# Nanobody substitutions against a GIY-YIG domain protein

The starting design was a 121-residue nanobody modelled against a largely helical surface of a GIY-YIG domain-containing protein from Selenomonadaceae. Nothing was measured at the bench; all structures and effects on binding were computed.

Target sequence: MNYAYLLACADDSLYAGWTNDLRRRLAAHNDGTGSKYTRARRPVKFVYAEAFSTKEEAQKREYEIKKMRRSERLSLVRAGERRADMAALLSHINTEDAEQRRILNDGKESHADGRRVQ

Starting nanobody: EVQLVESGGGVVQPGGSLRLSCAASGFTLSDNIMYWYRQAAGIERELIARITRRGRPAYVDSVKGRFTISRDNSENTMYLQMNSLRAEDTGLYYCAKLRLGPGLTHISIIWGQGTLVTVSS

The predicted pose of the binder on its target:
């Protein structure tokens, strides 16, 4: 399955992209290897996605979204909140990524402190 | 068997408050990301809030600051406190959990039956 998506960035900007793997793509953006734009604006999270059978369809839709004004992109985000399965999937992926990053940061803090918390 | 049962809906005036409950059975609520959805007449269900396994809430903008999601793990029950209710909040309210297939290839939602909230003067 292929996806055209929108990310909300830390500065409230909306970044458009495409992927065949939502989990891996979000992790790449938030670890700084996703794009120059999002690296500077971390953390990011999914706020919209559309599913397509082919890569070509997802890329075409990404191109269309990139041409939209901010108000049009916000309208997609609102409409996406009414697509129950996709909204739940994106919320699940965002939550997993945020929790994974929290675990890594807590591990760094514990290690840097030199003590383990049971 | 996995079940979700909503309760606490009713009729209130604008500005009023309601507290919805979602009783879960057949699974441990705190092992799951849990969701609240609502559905106005003639519109598809919309996600409005979620609570993570660690208890961290998130909300859509239209309810942020007015609604609070919480849970009581000892009662295996989730709540939605709704304050400053508006006419546009009228609808059926559902709690939900996500069921994922391997590799995210099959996505489905387990729904409760819904509880009706009517905000009218």
């Amino acid at each position: 399955m292929n996806y055209a998506y929108l990310l909300a960035c830390a500065d409230d900007s909306l970044y458009a992209g495409w992927t065949n793997d939502l989990r891996r793509r979000l992790a790449a953006h938030n670890d700084g290897t996703g794009s120059k734009y999002t690296r500077a604006r971390r953390p990011v999270k999914f706020v919209y996605a559309e599913a397509f059978s082919t890569k070509e369809e997802a890329q075409k839709r990404e191109y269309e979204i990139k041409k939209m004004r901010r108000s049009e992109r916000l309208s997609l985000v609102r409409a996406g909140e009414r697509r129950a399965d996709m909204a739940a999937l994106l919320s699940h992926i965002n939550t997993e990524d945020a929790e994974q990053r929290r675990i890594l940061n807590d591990g760094k803090e514990s290690h840097a402190d030199g003590r383990r918390v049971q | 068997e996995v079940q979700l049962v909503e309760s606490g809906g009713g009729v209130v005036q604008p500005g009023g408050s309601l507290r919805l409950s979602c009783a879960a059975s057949g699974f441990t609520l705190s092992d799951n990301i849990m969701y609240w959805y609502r559905q106005a007449a003639g519109i598809e269900r919309e996600l409005i809030a979620r609570i993570t396994r660690r208890g961290r809430p998130a909300y859509v903008d239209s309810v942020k600051g007015r609604f609070t999601i919480s849970r009581d793990n000892s009662e295996n029950t989730m709540y939605l406190q709704m304050n400053s209710l508006r006419a546009e909040d009228t609808g059926l309210y559902y709690c939900a959990k996500l069921r994922l297939g391997p590799g995210l290839t099959h996505i489905s939602i387990i729904w409760g039956q819904g509880t009706l909230v009517t905000v009218s003067s």

Numbering ran sequentially along each chain, not by an antibody scheme. The binder's framework sat against target Glu81, Arg82, Ala84 and Ala87, while CDR3 laid leucines and isoleucines along the stretch from Ala84 to Ile93. CDR1 met target Ala88, Ser91, His92 and Thr95, and CDR2 reached Thr95, Glu99 and Arg102. Each candidate carried substitutions in the baseline, meaning the best binder so far.

## Candidate 1: Ile33Val and Leu100Arg

The model indicated that Ile33Val with Leu100Arg greatly weakened the interface, so the starting design remained the baseline. Binder Ile33 in CDR1 had rested on target His92 and Thr95, and Leu100 in CDR3 on the same histidine. The candidate could not be placed reliably. Shortening one nonpolar side chain and charging the other may have disrupted packing around His92.

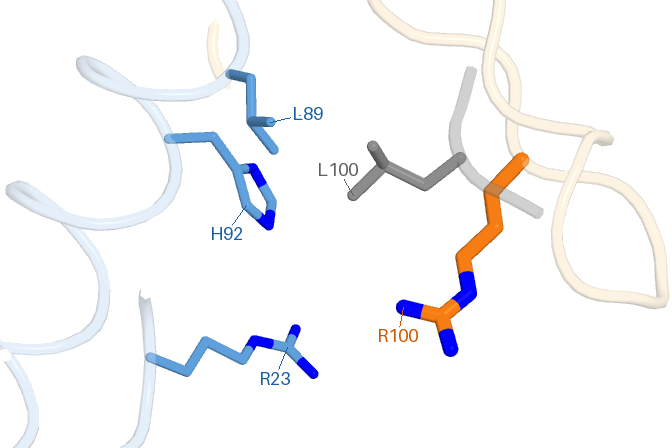
Leu100Arg overlaid on the earlier pose, with the old side chain gray, the new one orange, and target Arg23, Leu89 and His92 blue. Throughout, dashed lines are the polar contacts of just the one model drawn; the text goes by what most predictions agree on, which may be fewer bonds.

## Candidate 2: Tyr35Asn, Arg53Tyr and Arg54Ile

Benchmarked against the baseline, the Tyr35Asn, Arg53Tyr and Arg54Ile candidate ranked far lower for predicted binding and was dropped. Binder Tyr35 in CDR1 had hydrogen-bonded to the backbone of target Ala88 and leaned on Ser91, while the CDR2 arginines only grazed target Glu96 and Glu99. No dependable arrangement emerged. Losing the ring at position 35 was a plausible cause, though not an isolated one.

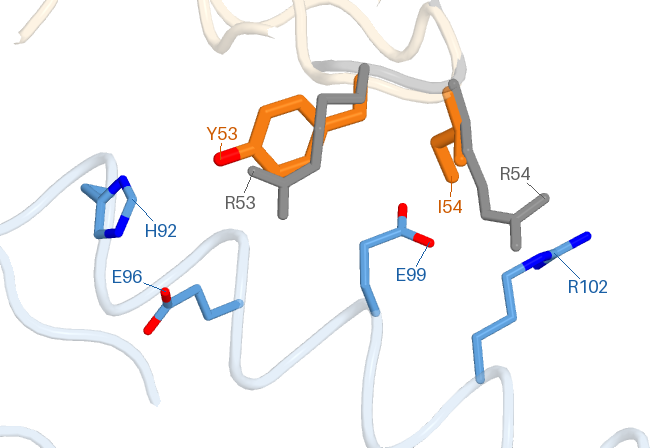
Arg53Tyr and Arg54Ile overlaid on the earlier pose, with target His92, Glu96, Glu99 and Arg102.

## Candidate 3: Ser108Arg and Ile109Leu

Ser108Arg with Ile109Leu likely favored complex formation, according to the prediction, and both entered the baseline. In CDR3, Leu109 kept the isoleucine's contacts with target Ala84 and Asp85 and added Ala88. Leucine branches farther from the backbone, which may have suited the shallow surface made by these alanines. Binder position 108 had no consistent partner before or after, so the contacts pointed toward Leu109 without proving it responsible.

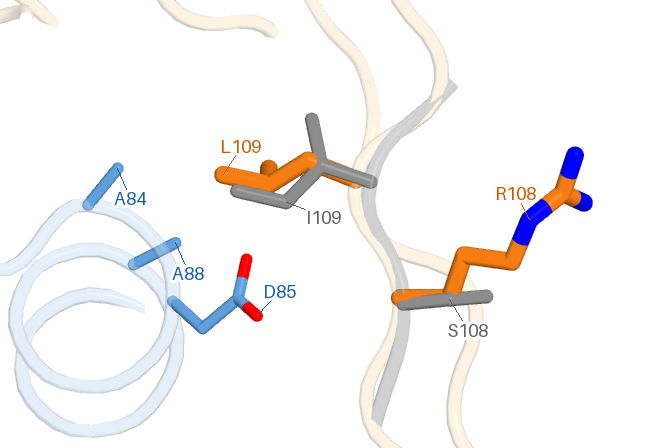
Ile109Leu and Ser108Arg with target Ala84, Asp85 and Ala88.

## Candidate 4: Arg56Asn and Leu104Tyr

Carrying Arg56Asn and Leu104Tyr, the binder improved on the baseline in predicted binding, and both were kept. Arg56 in CDR2 had pressed against target Arg102, bringing positive charges together, whereas neutral Asn56 made no lasting contact. In CDR3, Tyr104 retained the leucine's packing against target Arg23, Leu89 and Ile93, added His92, and hydrogen-bonded to Arg23. Less repulsion, a broader ring with a polar tip, or both could have explained the gain.

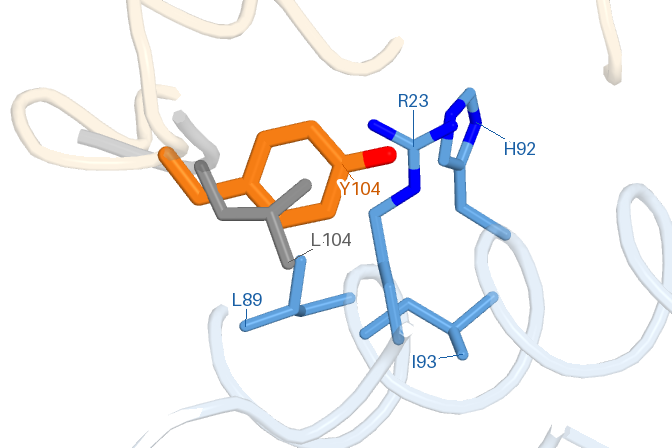
Leu104Tyr with target Arg23, Leu89, His92 and Ile93.

## Candidate 5: Thr52Asn and Arg54Lys

Introducing Thr52Asn and Arg54Lys gave a steep decline in computed binding, and the baseline stood. In CDR2, Thr52 had packed against target Thr95, which Asn52 scarcely reached. Binder Lys54, like the arginine before it, held a positive charge near target Arg102. The candidate thus loosened a contact without relieving the likely repulsion, although such modest changes did not fully explain so large a decline.

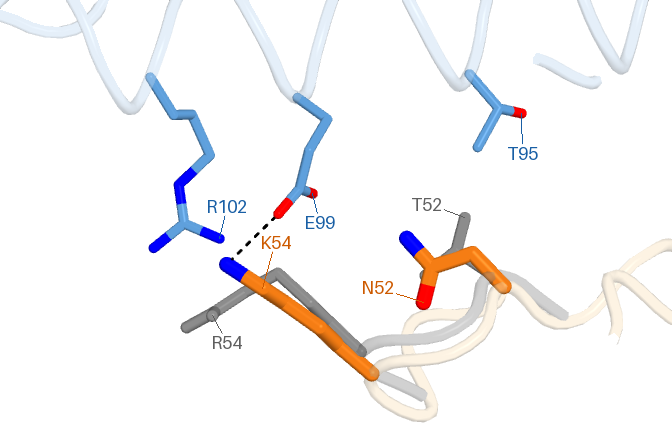
Arg54Lys and Thr52Asn with target Thr95, Glu99 and Arg102.

## Candidate 6: Ile107Phe

Relative to the baseline, Ile107Phe made the modelled interaction stronger and was carried forward. Ile107 in CDR3 had lain against target Leu89 alone, while the phenyl ring spanned Asp85, Met86 and Leu89. The backbone of binder Leu109 also gained a hydrogen bond to target Asp85. The larger side chain probably covered the nonpolar methionine and leucine surface better and helped seat the loop.

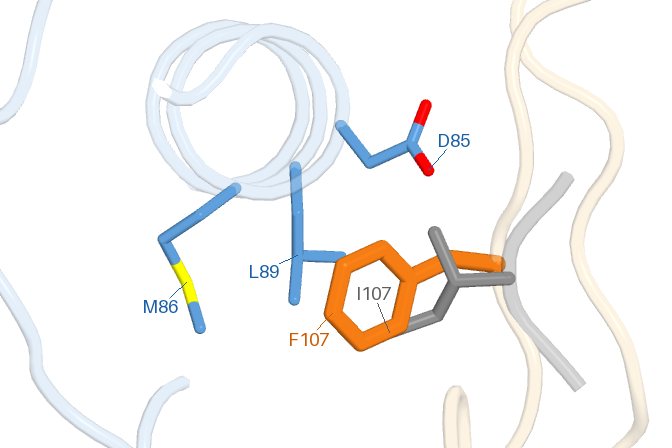
Ile107Phe with target Asp85, Met86 and Leu89.

## Candidate 7: Tyr35Phe

The model indicated that Tyr35Phe strengthened the interface, and it joined the baseline. Removing the hydroxyl cost this CDR1 residue its hydrogen bond to the backbone of target Ala88, but the ring stayed against Ala88 and Ser91. A buried hydroxyl must give up its bonds to water, and here the replacement bond may not have repaid that cost.

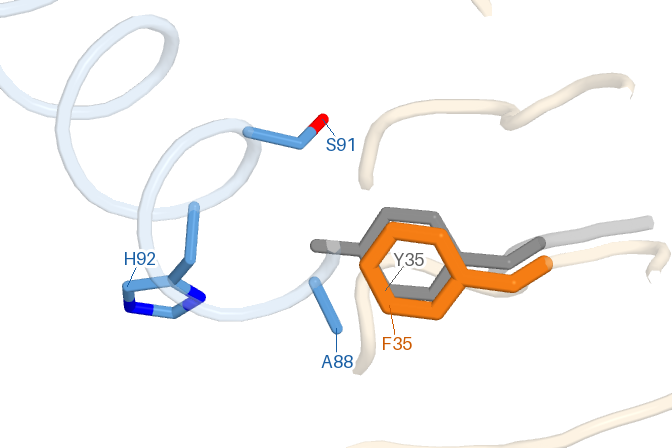
Tyr35Phe with target Ala88, Ser91 and His92.

## Candidate 8: Tyr104Leu, Phe107Ile and Arg108Ser

Set against the baseline, the Tyr104Leu, Phe107Ile and Arg108Ser candidate ranked lower for predicted binding and was not kept. All three restored starting CDR3 residues. Binder Tyr104 had by now formed packing contacts and hydrogen bonds with target His92 and Glu96, which leucine lost. Ile107 gave up target Asp85 and Met86, and binder Leu109 lost its packing and backbone bond with Asp85. Position 108 only brushed that aspartate either way, so the missing rings seemed the likelier cause.

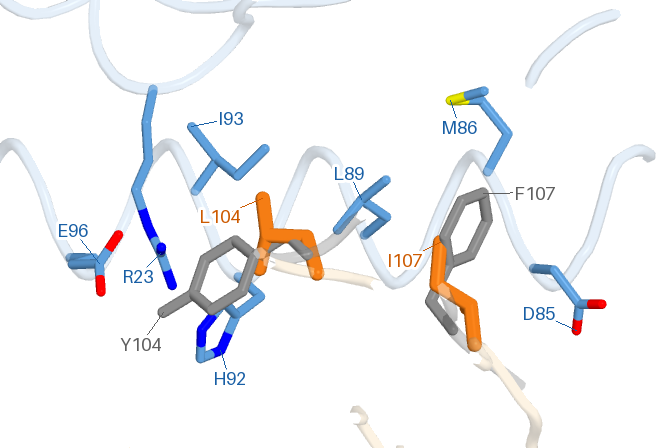
Tyr104Leu and Phe107Ile with target Arg23, Asp85, Met86, Leu89, His92, Ile93 and Glu96.

## Candidate 9: Arg50Tyr, Arg53His and Tyr104Trp

Arg50Tyr, Arg53His and Tyr104Trp together were predicted to strongly disfavor complex formation and were discarded. In CDR2, Tyr50 settled against target Ser91, which the arginine had only skimmed, but His53 lost a salt bridge to target Glu99. Binder Trp104 covered the same residues as tyrosine without its hydrogen bonds to target His92 and Glu96. Added bulk apparently could not replace the lost polar interactions.

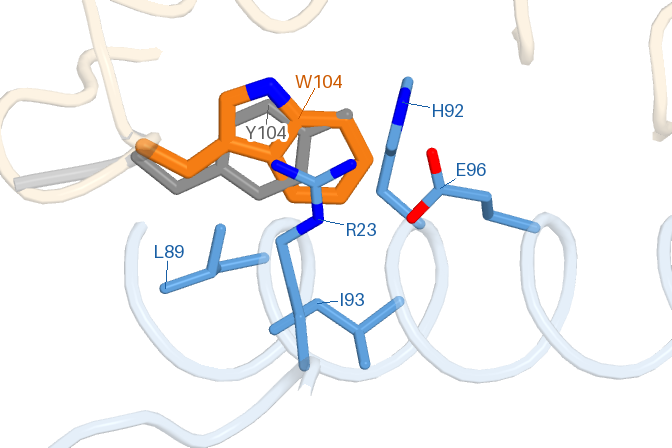
Tyr104Trp with target Arg23, Leu89, His92, Ile93 and Glu96.

## Candidate 10: Ala58Gly

Carrying Ala58Gly, the binder was essentially unchanged in predicted binding, and the baseline kept alanine. Neither residue at this CDR2 position engaged the target consistently, suggesting that the methyl group contributed little to the interface.

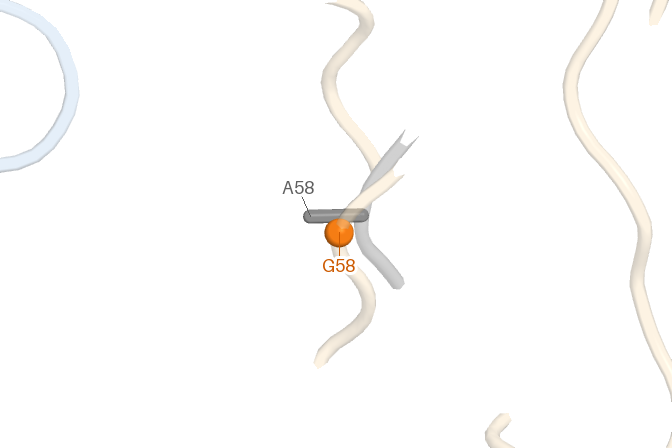
Ala58Gly, with no target residue near enough to be drawn.

## Candidate 11: Phe107Ile

Introducing Phe107Ile alone brought a decline in computed binding, so phenylalanine stayed. Isoleucine still met target Asp85 and Leu89 but not Met86. Binder Tyr104 also lost its packing against target Glu96, and Leu109 its backbone bond to Asp85. This isolated one reversion from candidate 8 and suggested that the ring helped position its CDR3 neighbors.

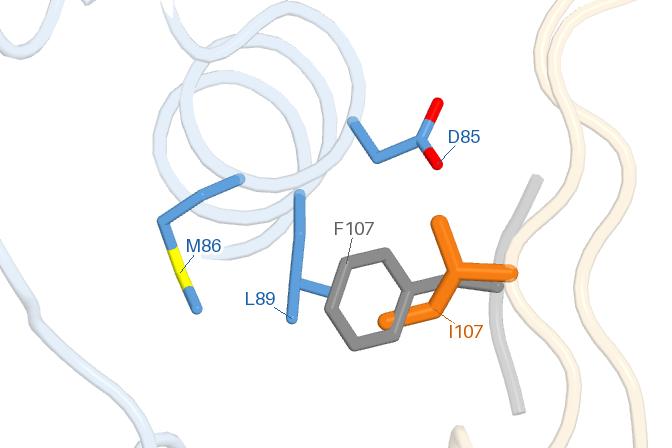
Phe107Ile with target Asp85, Met86 and Leu89.

## Candidate 12: Leu98Phe

Relative to the baseline, Leu98Phe made the modelled interaction far weaker and was rejected. Leu98 in CDR3 had nestled against target Ala88 and His92, a helical turn apart. With phenylalanine, the model found no convincing binding position. The space probably accommodated a branched aliphatic side chain but not a larger, rigid ring.

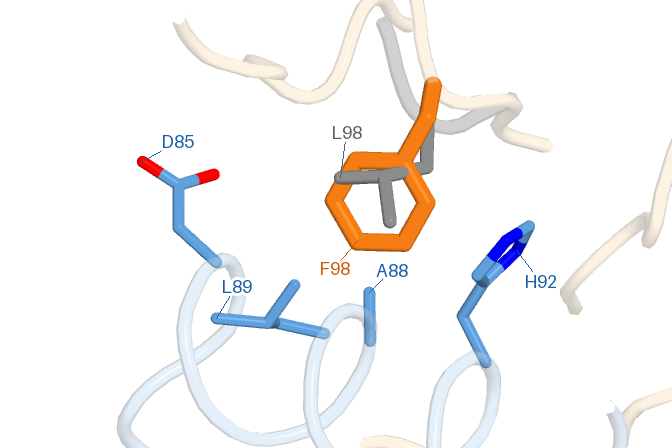
Leu98Phe overlaid on the earlier pose, with target Asp85, Ala88, Leu89 and His92.

## Candidate 13: Leu109Phe

In the model, Leu109Phe severely weakened the interface, and leucine was retained. Binder Leu109 had fitted against target Ala84, Asp85 and Ala88, with its backbone bonded to Asp85. The candidate's placement was too uncertain to interpret. Since isoleucine and leucine had both been accommodated, phenylalanine may have been too bulky for this close approach to the helix.

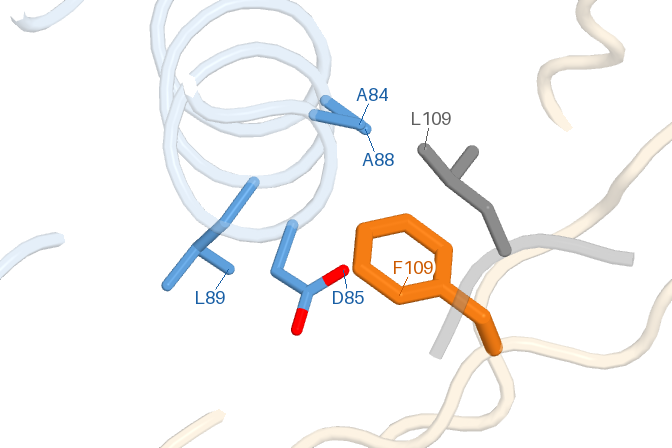
Leu109Phe with target Ala84, Asp85, Ala88 and Leu89.

## Candidate 14: Ile33Val, Leu98Phe and Phe107Tyr

Compared with the baseline, the Ile33Val, Leu98Phe and Phe107Tyr candidate ranked far lower for predicted binding and was dropped. The replaced side chains had lined the target helix from Asp85 to Thr95, and no trustworthy complex was obtained without them. Leu98Phe had already caused a large predicted loss alone, so this result said little about the other two substitutions.

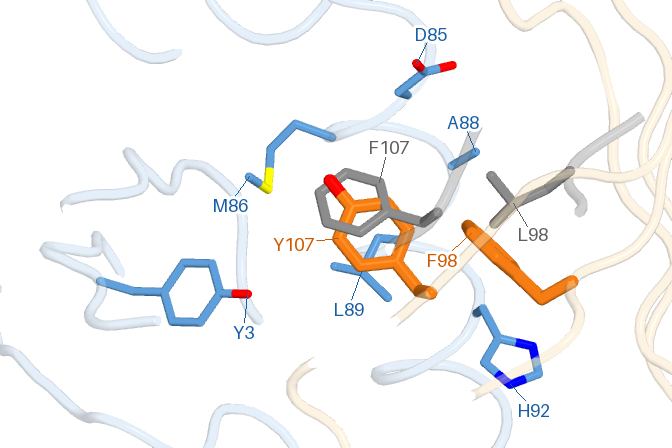
Phe107Tyr and Leu98Phe with target Tyr3, Asp85, Met86, Ala88, Leu89 and His92.

## Candidate 15: Phe35Val, Asn56Trp and Arg108Tyr

Phe35Val, Asn56Trp and Arg108Tyr likely disfavored complex formation, by a wide computed margin, and none was kept. Binder Phe35 had covered target Ala88 and Ser91, whereas Asn56 lacked a stable partner and Arg108 only grazed target Asp85. The new contacts could not be established. As in candidate 2, losing the ring at position 35 was a suspect, but the added bulk elsewhere could also have interfered.

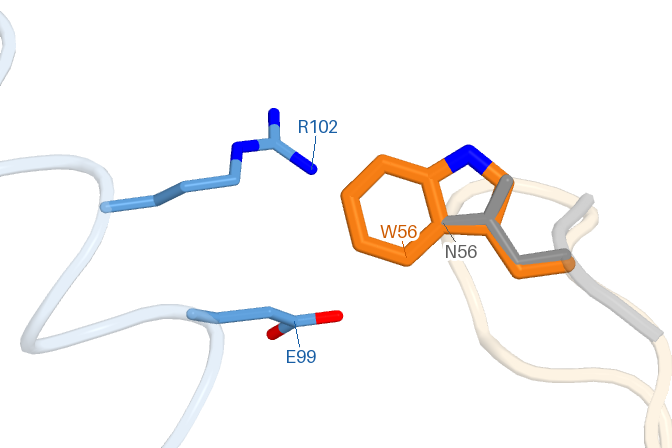
Asn56Trp overlaid on the earlier pose, with target Glu99 and Arg102.

## Candidate 16: Leu29Ile, Thr52Ser and Arg53Lys

Carrying Leu29Ile, Thr52Ser and Arg53Lys, the binder improved in predicted binding and became the baseline. Position 29 in CDR1 had no regular target contact either way. In CDR2, Ser52 exchanged packing against target Thr95 for a hydrogen bond to Glu99, while Lys53 lost the arginine's salt bridge to that glutamate. Binder Asn56 now also bonded to Glu99, and Arg50 gained packing and a hydrogen bond with target Thr95.

Elsewhere, binder Phe35 left target Ser91, and framework Leu47 lost its backbone bond with target Glu81 and its contact with Ala87. Hydroxyl and amide donors suit a carboxylate, and the rearranged CDR2 network may have outweighed these losses, though no single substitution could be credited.

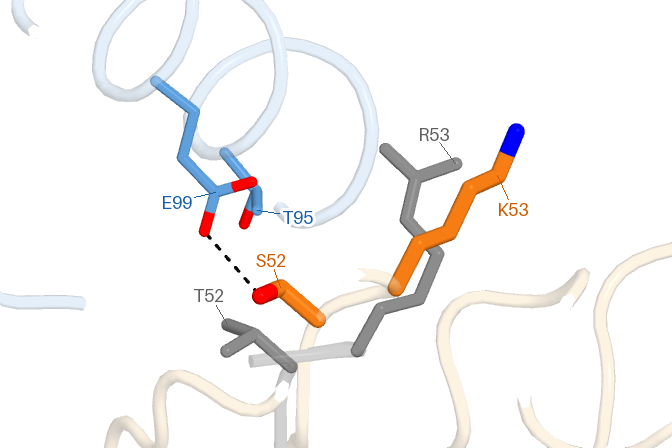
Thr52Ser and Arg53Lys with target Thr95 and Glu99.

## Candidate 17: Leu98Phe

Introducing Leu98Phe into the updated baseline produced a sharp decline in predicted binding, and leucine stayed. Binder Leu98 had been touching target Ala88, Leu89 and His92, and its replacement again left the complex poorly defined. Repetition on a different background supported the inference of a size limit here.

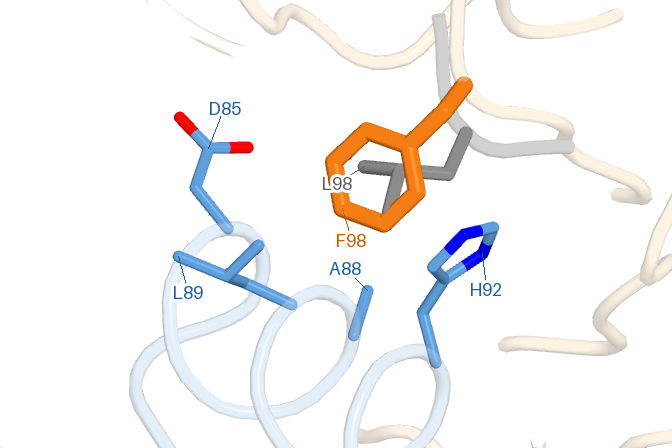
Leu98Phe with target Asp85, Ala88, Leu89 and His92.

## Candidate 18: Ala58Ser

Relative to the baseline, Ala58Ser made the modelled interaction much weaker and was not adopted. Binder Ala58 had lightly brushed target Gln118, and serine found no steady partner. Binder Arg50 gained contact with target Ser91, while Arg54 came near the similarly charged target Arg102. Repulsion may have contributed, but the contacts did not account for the size of the loss.

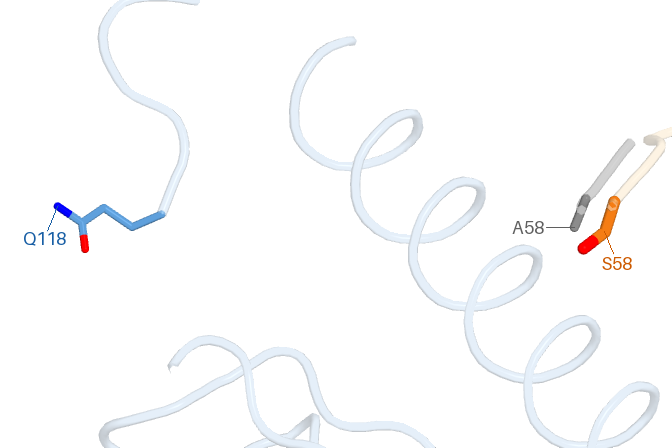
Ala58Ser with target Gln118.

## The resulting design

Candidate 16 was the best overall, with a confidently modelled interface and far better predicted binding than the start. It carried Leu29Ile, Tyr35Phe, Thr52Ser, Arg53Lys, Arg56Asn, Leu104Tyr, Ile107Phe, Ser108Arg and Ile109Leu.

Final nanobody: EVQLVESGGGVVQPGGSLRLSCAASGFTISDNIMFWYRQAAGIERELIARISKRGNPAYVDSVKGRFTISRDNSENTMYLQMNSLRAEDTGLYYCAKLRLGPGYTHFRLIWGQGTLVTVSS

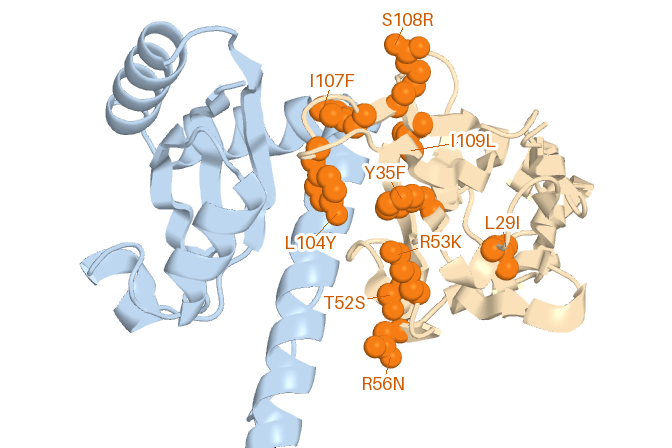
The whole final complex, with the target pale blue, the binder pale orange, and side chains that differ from the start as orange spheres.

## What the predictions favored

The predictions favored a binder that covered the target helix from Ala84 to Glu96 with closely sized, mostly nonpolar side chains. In CDR3, that meant phenylalanine at 107 over target Met86 and Leu89, tyrosine at 104 to pack and hydrogen-bond with target His92 and Glu96, and leucines at 98 and 109. Binder position 35 did best with a plain phenyl ring against target Ala88. Binder Ile33 and Leu100 covered target His92, while framework Tyr37 and Trp111 held Ala84. Farther along, the preferred design used polar CDR2 contacts, with Arg50 bonding to target Thr95, and small, neutral Ser52 and Asn56 to Glu99.

The clearest things to avoid in the binder were phenylalanine at 98 or 109, isoleucine at 107 and serine at 58, each tested alone. Combined substitutions argued more tentatively against small residues at 35, leucine or tryptophan at 104, and positive charge close to target Arg102.